The target is an HTH araC/xylS-type domain-containing protein from Sorangium cellulosum.

Target sequence: MDQEGIARSLGMSTRSLQRALKDLGTSFTAQLDEARRGKALDLVRRRDLALQEIAFLLGYVETRHFYRSFRRWTGTTPGEYRRTSVR

Starting antibody Fv, with VH and VL each numbered sequentially: VH: QVQLVQSGAEVKKPGSSVKVSCKASGGSFSNLSVSWVRQAPGQGLEWMGGIFPTYGVTNYAQKFQGRVTITADESTSTAYMELSSLRSEDTAVYYCARRPTLSGSGSGGDGYSFGIWGQGTTVTVSS VL: QSALTQPASVSASPGQSITISCTGTSSDIGDYDLVSWYQQHPGKAPKLLIFDDSNRPSGVSHRFSGSKSGNTASLTISGLQAEDEADYYCSSDGGSFEHVFGTGTKVTVL

This is the structural model for those sequences.
């Protein structure tokens, strides 16, 4: 995932994100990952969105990068998570 | 059951623009992407782009980037596709399409598929 | 944007089975890409036959089945009938969220 995708998912300009990352180092990246995790879990539970659409909305360049992140966060795939989630 | 009804056929001159509408009836437009797919005479299907009305986010095929603008009006449940700088090779049938409406009570699936299609709008570009 | 490769035409007699292949690169039809199939009769909008590689929407005949192995998806039509004469397209998200259709296959019932 590139900086433009991250900036889009957070509603920031690319220039603002680059400045924030430079000023804050890796702790900002960890905070961005946690925020993206929370949004992903919420969106995946919504059955009106395709998984590729969720990946796109979260700013991923490719669907496989979203699946890799999701497996890291939850231990499973977005599709399986969606089907086994209790409301 | 959602139906997609498109605007009527258009004849355009090269260099002009066309704007095709796609109105959803019998259901909500919200939270579902709407895509535009065209088909030139005797040719295959070509995805142009789509919009997520609730999020106000568009995604365009690279081939059409800079010439296509896709918008939506949730209050009228209508999506629009505008193609500018028309050429003769833009002569085609333009379809709107979206995912099946089976989400919530059954599976519409995990993939990005087109379960509901408009009737198509013929756009002819000639001098 | 590259199209997915399909045979240009396939023909068979009524009652026979046919299989239409749909081949992409690993980025077009990879592990995480989901394939759908469409039937299109002349002058009509396409109709969804298969989604998520192998699932049939309600109202689609069990004669249609889909599968995927490696970078190739397949649509099988068993018990071929006259009304199956149409164009058939596969599609996927193309790995970069550009939705990609196959080149199309004309099915002729002899």
């Amino acid at each position: 995932m590139d900086q433009e995708g991250i900036a889009r998912s957070l509603g920031m300009s690319t220039r603002s994100l680059q400045r924030a990352l430079k000023d804050l180092g890796t702790s900002f990246t960890a905070q961005l990952d946690e925020a993206r995790r929370g949004k992903a879990l919420d969106l995946v539970r919504r059955r009106d969105l395709a998984l590729q659409e969720i990946a796109f909305l979260l700013g991923y360049v490719e669907t496989r990068h979203f699946y890799r992140s999701f497996r890291r966060w939850t231990g499973t795939t977005p599709g399986e998570y969606r089907r086994t989630s209790v409301r | 059951q959602v139906q997609l009804v498109q605007s009527g056929a258009e004849v355009k001159k090269p260099g002009s623009s066309v704007k095709v509408s796609c109105k959803a009836s019998g259901g909500s437009f919200s939270n579902l992407s709407v895509s535009w797919v065209r088909q030139a005479p005797g040719q295959g299907l070509e995805w142009m782009g789509g919009i997520f009305p609730t999020y106000g986010v568009t995604n365009y095929a690279q081939k059409f980037q800079g010439r296509v603008t896709i918008t939506a009006d949730e209050s009228t449940s209508t999506a629009y596709m505008e193609l500018s700088s028309l050429r003769s090779e833009d002569t085609a049938v333009y379809y709107c399409a979206r995912r099946p409406t089976l989400s919530g009570s059954g599976s519409g699936g995990d993939g990005y598929s087109f379960g509901i299609w408009g009737q198509g709008t013929t756009v002819t570009v000639s001098s | 944007q590259s199209a997915l490769t399909q045979p240009a035409s396939v023909s068979a007699s009524p009652g026979q089975s046919i299989t239409i292949s749909c081949t992409g690169t690993s980025s077009d039809i990879g592990d995480y890409d989901l394939v759908s199939w469409y039937q299109q009769h002349p002058g009509k909008a396409p109709k969804l036959l298969i989604f998520d590689d192998s699932n049939r929407p309600s109202g689609v005949s069990h004669r249609f089945s889909g599968s995927k192995s490696g970078n190739t998806a397949s649509l099988t039509i068993s018990g071929l009938q006259a009304e199956d004469e149409a164009d058939y397209y596969c599609s996927s998200d193309g790995g970069s969220f550009e939705h990609v259709f196959g080149t199309g296959t004309k099915v002729t019932v002899l």

Every structure and effect described here comes from computational prediction, and none has been measured.

The first variant combines VH Ser103Gly with VL Phe97Lys, and predicted affinity falls. In the parent, VH Ser103 has no steady contact, whereas VL Phe97 in CDR-L3 packs against target Gln52, Ala55, Phe56, Tyr60, Val61, Glu62 and Thr63. The variant cannot be placed confidently on the target. Losing that ring is the likelier cause, though the pairing leaves this open.

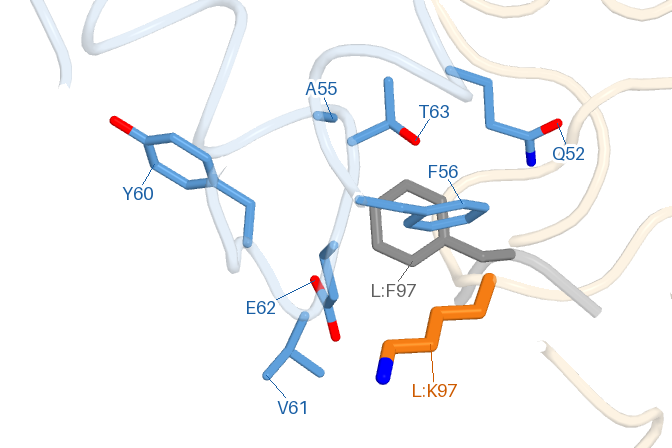
VL Phe97Lys beside target Gln52, Ala55, Phe56 and Tyr60 through Thr63, with the old side chain gray, the new one orange and target residues blue. In every panel, a dashed line is a polar contact in that particular model; only those that persist from model to model count as bonds in the text.

VL Tyr32Arg, in CDR-L1, gives a poorer predicted binder. The tyrosine lies against target Arg64 and Tyr67, and with arginine no reliable binding arrangement emerges. An aromatic ring can pack with both neighbors, so its loss probably matters, and a positive charge near target Arg64 may add repulsion.

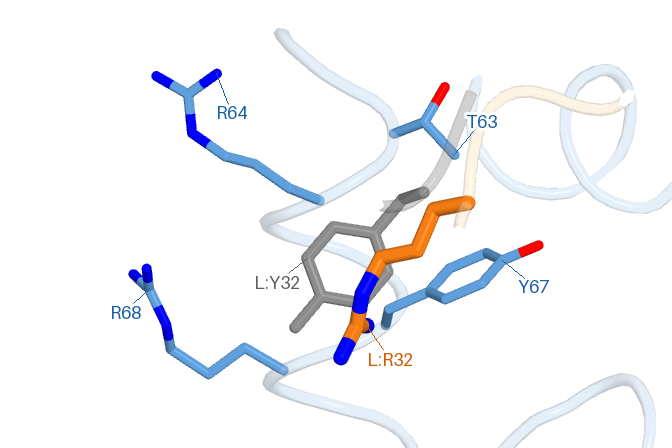
VL Tyr32Arg with target Thr63, Arg64, Tyr67 and Arg68.

With VH Gly104Tyr, predicted affinity is essentially unchanged. Neither residue at this CDR-H3 position holds a lasting contact, so the added ring finds nothing to grip. Elsewhere, VL Gly95 gains a backbone hydrogen bond with target Thr63, while VH Val57 loses contact with target Leu57. The edit is not kept.

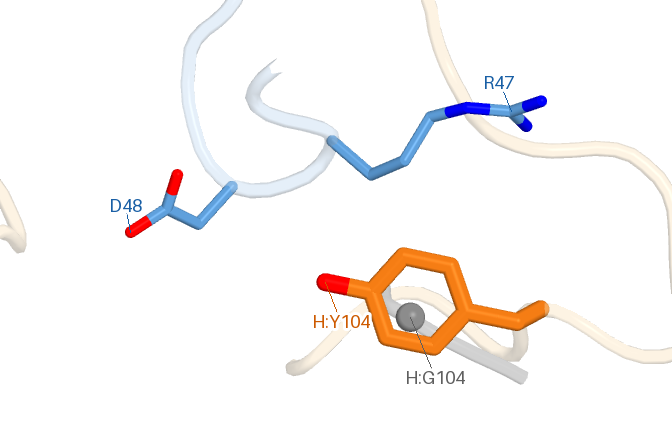
VH Gly104Tyr with target Arg47 and Asp48.

VL Asp93Thr is computed to be favorable. The aspartate in CDR-L3 only packs against target Gln52, while threonine keeps that packing and adds hydrogen bonds through both its side chain and its backbone. VL Asp33 also bonds to target Gln52, and VL Gly95 to the backbone of target Thr63, although VH Val57 slips off target Leu57. A small, neutral hydroxyl side chain seems to suit the glutamine's amide better than a carboxylate, which is costly to shield from water. This variant becomes the parent.

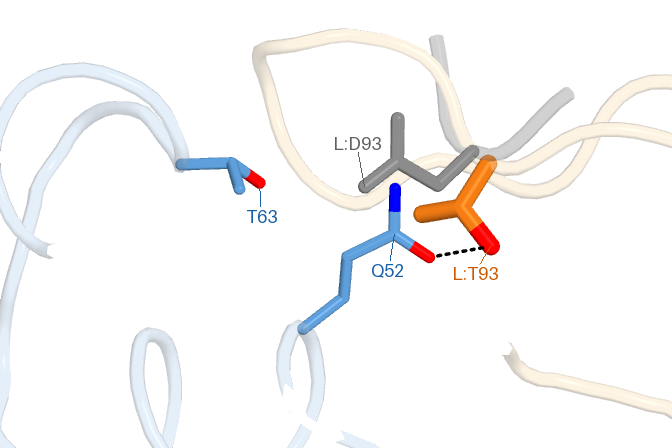
VL Asp93Thr with target Gln52 and Thr63.

When VH Leu102Pro is paired with VL Tyr32Asp, the modelled interaction gets weaker. The proline keeps the leucine's contact with target Asp48 and adds Arg47. The aspartate still touches target Tyr67 but loses Arg64, despite their opposite charges, and the hydrogen bonds from VL Asp33 and VL Thr93 to target Gln52 disappear. The two edits cannot be separated, but both replacements of VL Tyr32 fit the idea that its ring matters more than charge.

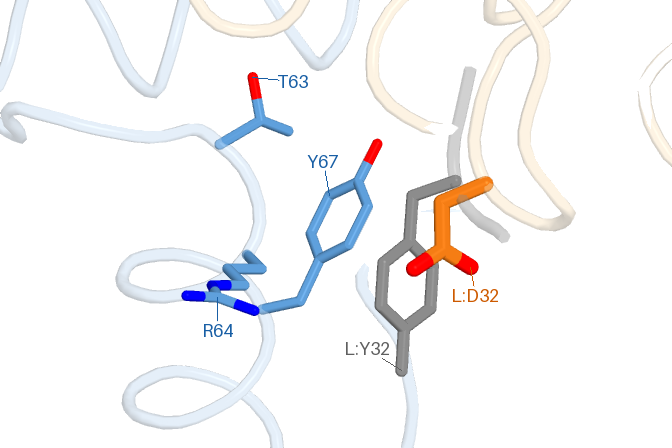
VL Tyr32Asp with target Thr63, Arg64 and Tyr67.

VH Gly106Asp leaves predicted affinity about where it was. The glycine in CDR-H3 only grazes target Arg47, and the aspartate forms no stable contact at all. Placing an acid in the general vicinity of an arginine does not guarantee a salt bridge, and the parent stays.

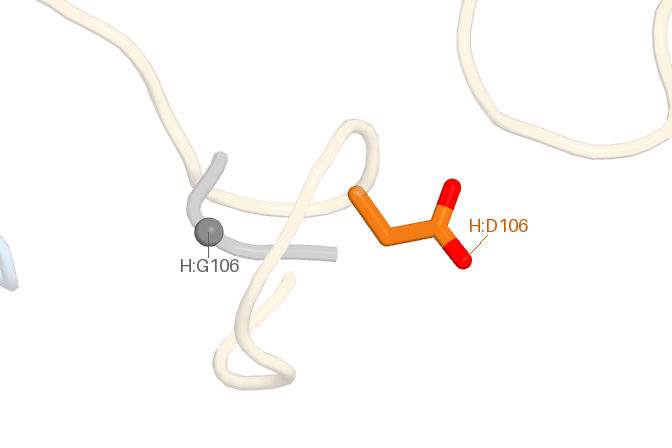
VH Gly106Asp, with the old binder laid onto the new pose and no target residue near enough to draw.

On its own, VL Phe97Lys is computed to be unfavorable. Of the broad patch that phenylalanine covers, lysine reaches only target Phe56 and Val61. VL Asp33 and the VL Thr93 backbone lose their bonds to target Gln52, as VL Gly95 does to target Thr63. A flexible, charged chain appears to be a poor substitute for a flat hydrophobic ring, which may also steady the surrounding loop.

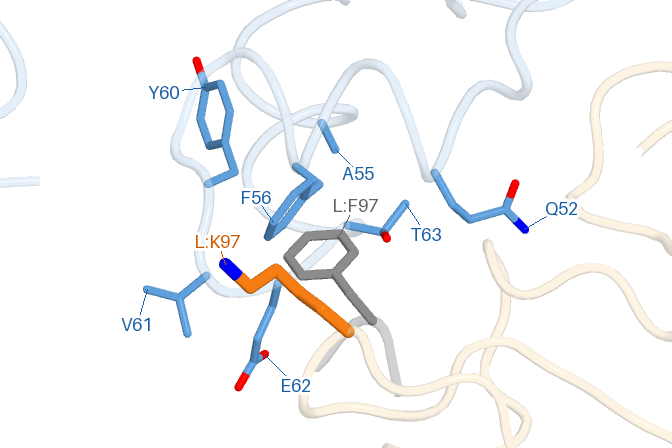
VL Phe97Lys with target Gln52, Ala55, Phe56 and Tyr60 through Thr63.

Predicted affinity falls sharply with VH Asp110Tyr. This CDR-H3 aspartate forms salt bridges with target Arg82 and Arg83, as well as packing and a backbone hydrogen bond with target Leu51. Tyrosine retains the Leu51 contacts, adds a backbone bond with target Gln52 and packs on target Gly79 and Arg82, but it cannot form salt bridges. The side chains of VL Asp33 and VL Thr93 also lose their bonds to target Gln52. The new packing apparently cannot replace a negative charge facing two arginines.

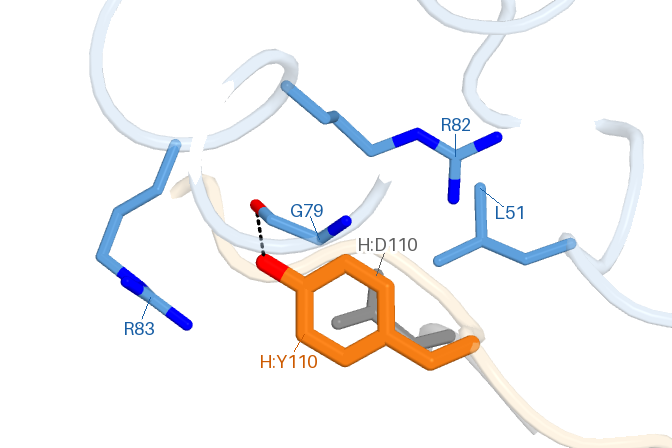
VH Asp110Tyr with target Leu51, Gly79, Arg82 and Arg83.

Together, VH Asn59Tyr and VL Phe97Val make a poorer predicted binder. The asparagine in CDR-H2 packs on target Phe56, whereas tyrosine merely brushes that residue and target Glu53. Valine keeps only target Phe56 from the phenylalanine's patch. VH Phe52 also loses its hold on target Phe56, and some hydrogen bonds to target Gln52 vanish. Both edited sites lose packing, so neither can take the blame alone.

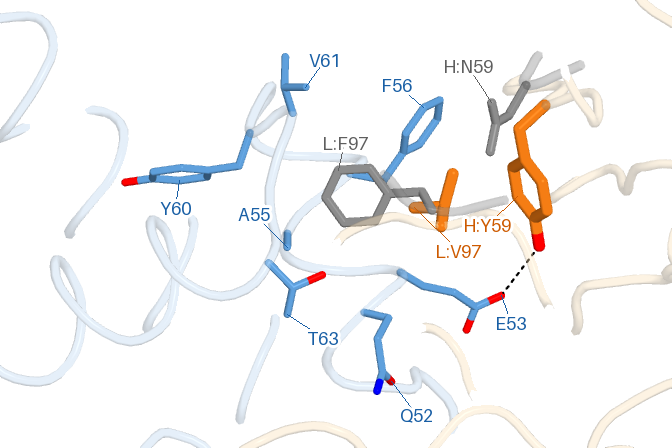
VL Phe97Val and VH Asn59Tyr with target Gln52, Glu53, Ala55, Phe56, Tyr60, Val61 and Thr63.

VL Gly95Val is computed to be roughly neutral. The glycine's backbone bond with target Thr63 gives way to valine packing on target Glu62. New hydrogen bonds link VL Ser96 to target Val61 and VH Tyr112 to target Gln52, while VL Asp33 and the VL Thr93 backbone lose theirs to that glutamine. The gains and losses seem to cancel, and the edit is set aside.

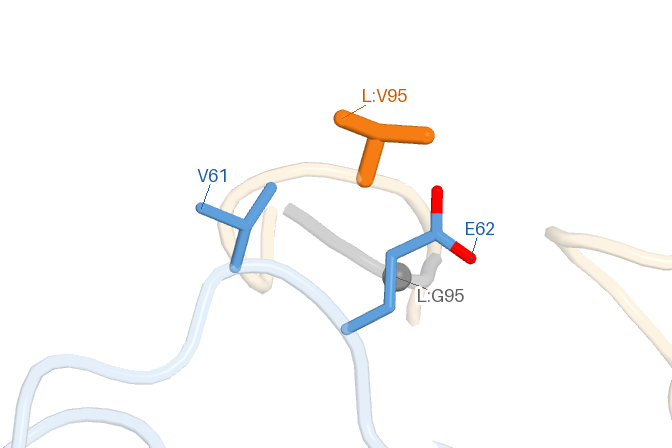
VL Gly95Val with target Val61 and Glu62, the old binder laid onto the new pose.

The modelled interaction stays about the same with VH Leu102Phe. Leucine in CDR-H3 rests against target Asp48, and phenylalanine makes no persistent contact. That contact on a polar target loop therefore looks dispensable, although VH Val57 regaining target Leu57 and VL Gly95 losing its bond to target Thr63 complicate the comparison. The parent is retained.

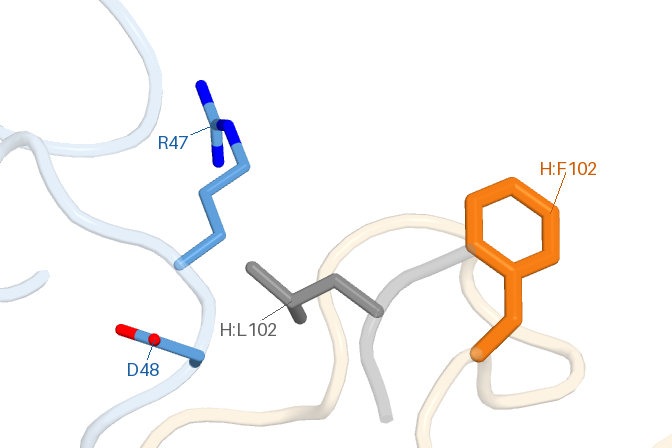
VH Leu102Phe with target Arg47 and Asp48.

VH Leu32Pro, in CDR-H1, makes little difference to predicted affinity. Proline packs on target Asp48 and Leu49 just as leucine does, suggesting that either nonpolar side chain can supply this contact. VH Tyr55 gains a hydrogen bond to target Arg46 without evident benefit, and the edit is not adopted.

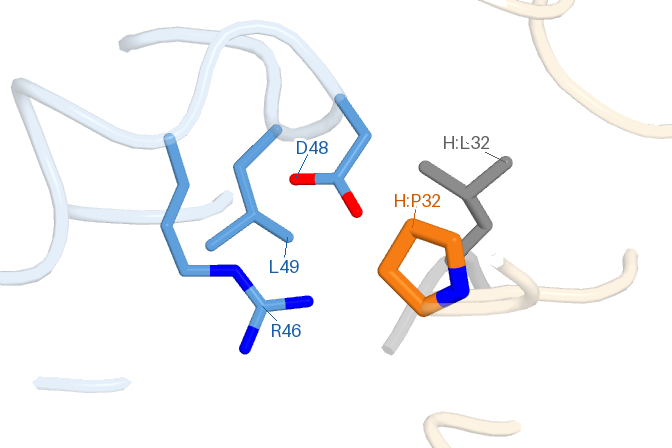
VH Leu32Pro with target Arg46, Asp48 and Leu49.

VH Arg99Trp yields a much poorer predicted binder. The arginine in CDR-H3 donates a hydrogen bond to the backbone of target Asp48 and packs on target Ala50. With tryptophan, the model cannot settle on a bound position. A bulky, rigid ring presumably cannot reproduce the arginine's reach and bonding geometry.

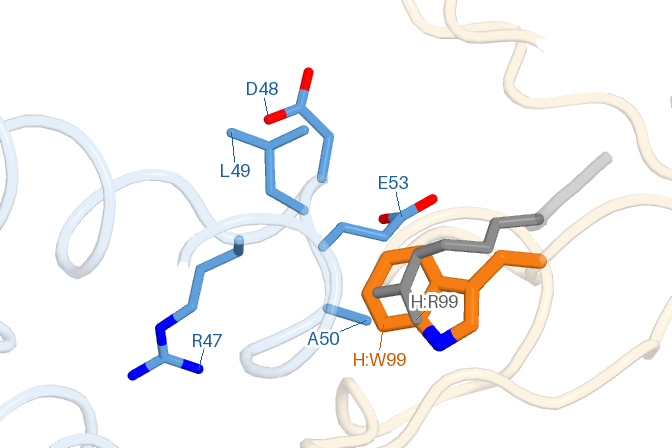
VH Arg99Trp with target Arg47, Asp48, Leu49, Ala50 and Glu53.

With VL Gly94Asn, predicted affinity rises. Glycine has no regular contact, while the asparagine bonds to target Gln52 through its backbone, and VL Thr93 gives up its side-chain bond there. Packing also extends elsewhere, with VH Phe52 on target Leu49, VH Val57 on target Leu57 and VL Tyr32 on target Thr63. Since the new bond comes from the backbone, the benefit may lie in how asparagine shapes CDR-L3. The edit is carried into the parent.

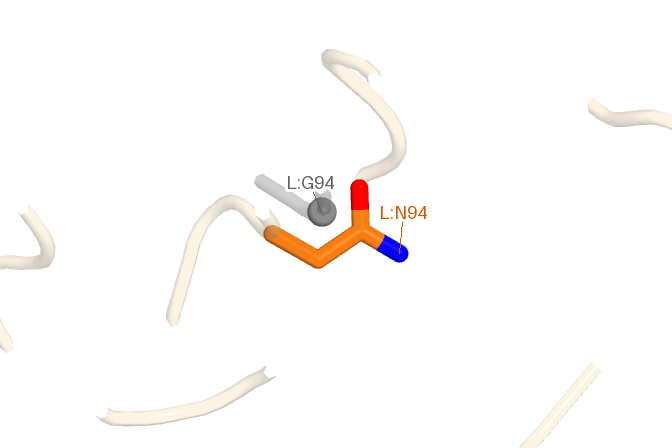
VL Gly94Asn, with no target residue near enough to draw.

The modelled interaction gets far weaker with VH Arg99Ser. As with tryptophan, no dependable bound arrangement is found. Serine is probably too short to bond to the backbone of target Asp48 or cover target Ala50. Since large and small replacements both fare badly, the site seems to need arginine's combination of length, charge and hydrogen-bond donors.

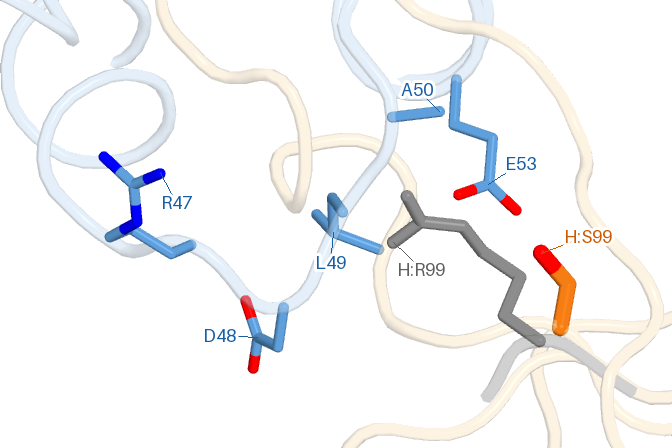
VH Arg99Ser laid onto the earlier design's pose, with target Arg47, Asp48, Leu49, Ala50 and Glu53.

VL Phe97Val alone is computed to be strongly unfavorable. Valine again touches only target Phe56, and the packing gained with VL Gly94Asn is lost. Being hydrophobic is evidently not enough here. Both valine and lysine leave most of the patch uncovered, which points to the size and shape of the aromatic ring.

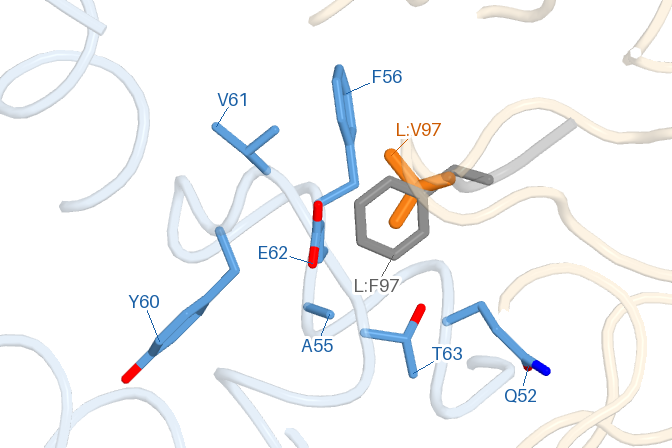
VL Phe97Val with target Gln52, Ala55, Phe56 and Tyr60 through Thr63.

Combining VH Gly56Ser with VH Tyr112Leu produces a better predicted binder. Neither glycine nor serine at the CDR-H2 site steadily touches the target, and leucine in CDR-H3 only skims target Ala50 and Glu53, where tyrosine packed. VH Tyr55 gains packing on target Lys39, while VH Arg99 comes close to the like-charged target Arg82. These contacts do not clearly explain the gain, and neither edit can be credited alone. Both are kept.

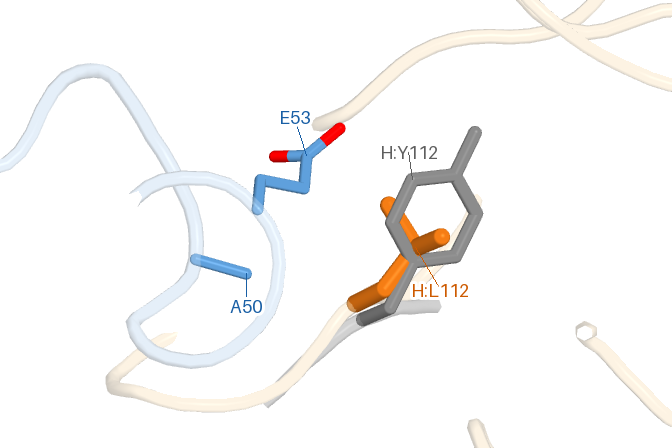
VH Tyr112Leu with target Ala50 and Glu53.

This variant is the best overall, carrying VH Gly56Ser, VH Tyr112Leu, VL Asp93Thr and VL Gly94Asn. It has a confidently modelled interface and is a far better predicted binder than the starting design.

Final sequence: VH: QVQLVQSGAEVKKPGSSVKVSCKASGGSFSNLSVSWVRQAPGQGLEWMGGIFPTYSVTNYAQKFQGRVTITADESTSTAYMELSSLRSEDTAVYYCARRPTLSGSGSGGDGLSFGIWGQGTTVTVSS VL: QSALTQPASVSASPGQSITISCTGTSSDIGDYDLVSWYQQHPGKAPKLLIFDDSNRPSGVSHRFSGSKSGNTASLTISGLQAEDEADYYCSSTNGSFEHVFGTGTKVTVL

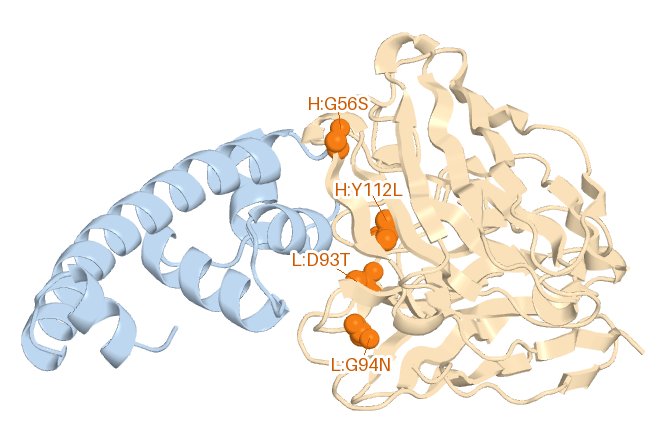
The whole final complex, with the target pale blue, the binder pale orange and side chains that differ from the start as orange spheres.

For this target, the predictions favor a broad aromatic ring at VL Phe97, covering the patch around target Phe56 and Val61, and another at VL Tyr32, against target Arg64 and Tyr67. They favor an acid at VH Asp110, facing target Arg82 and Arg83, and a long hydrogen-bond donor at VH Arg99, reaching the backbone of target Asp48. Around target Gln52, they prefer the neutral polar residues VL Thr93 and VL Asn94, whose backbones supply hydrogen bonds. VH Ser33 bonding to target Glu53, and VH Phe52 and VH Val57 packing on target Phe56 and Leu57, also support the modelled interface, though no edit tests them.

The changes to avoid are shrinking or charging the two VL rings, removing the acid at VH Asp110 and replacing VH Arg99. Added bulk or charge at loosely engaged CDR-H3 sites, such as VH Leu102, VH Gly104 and VH Gly106, brings no predicted gain.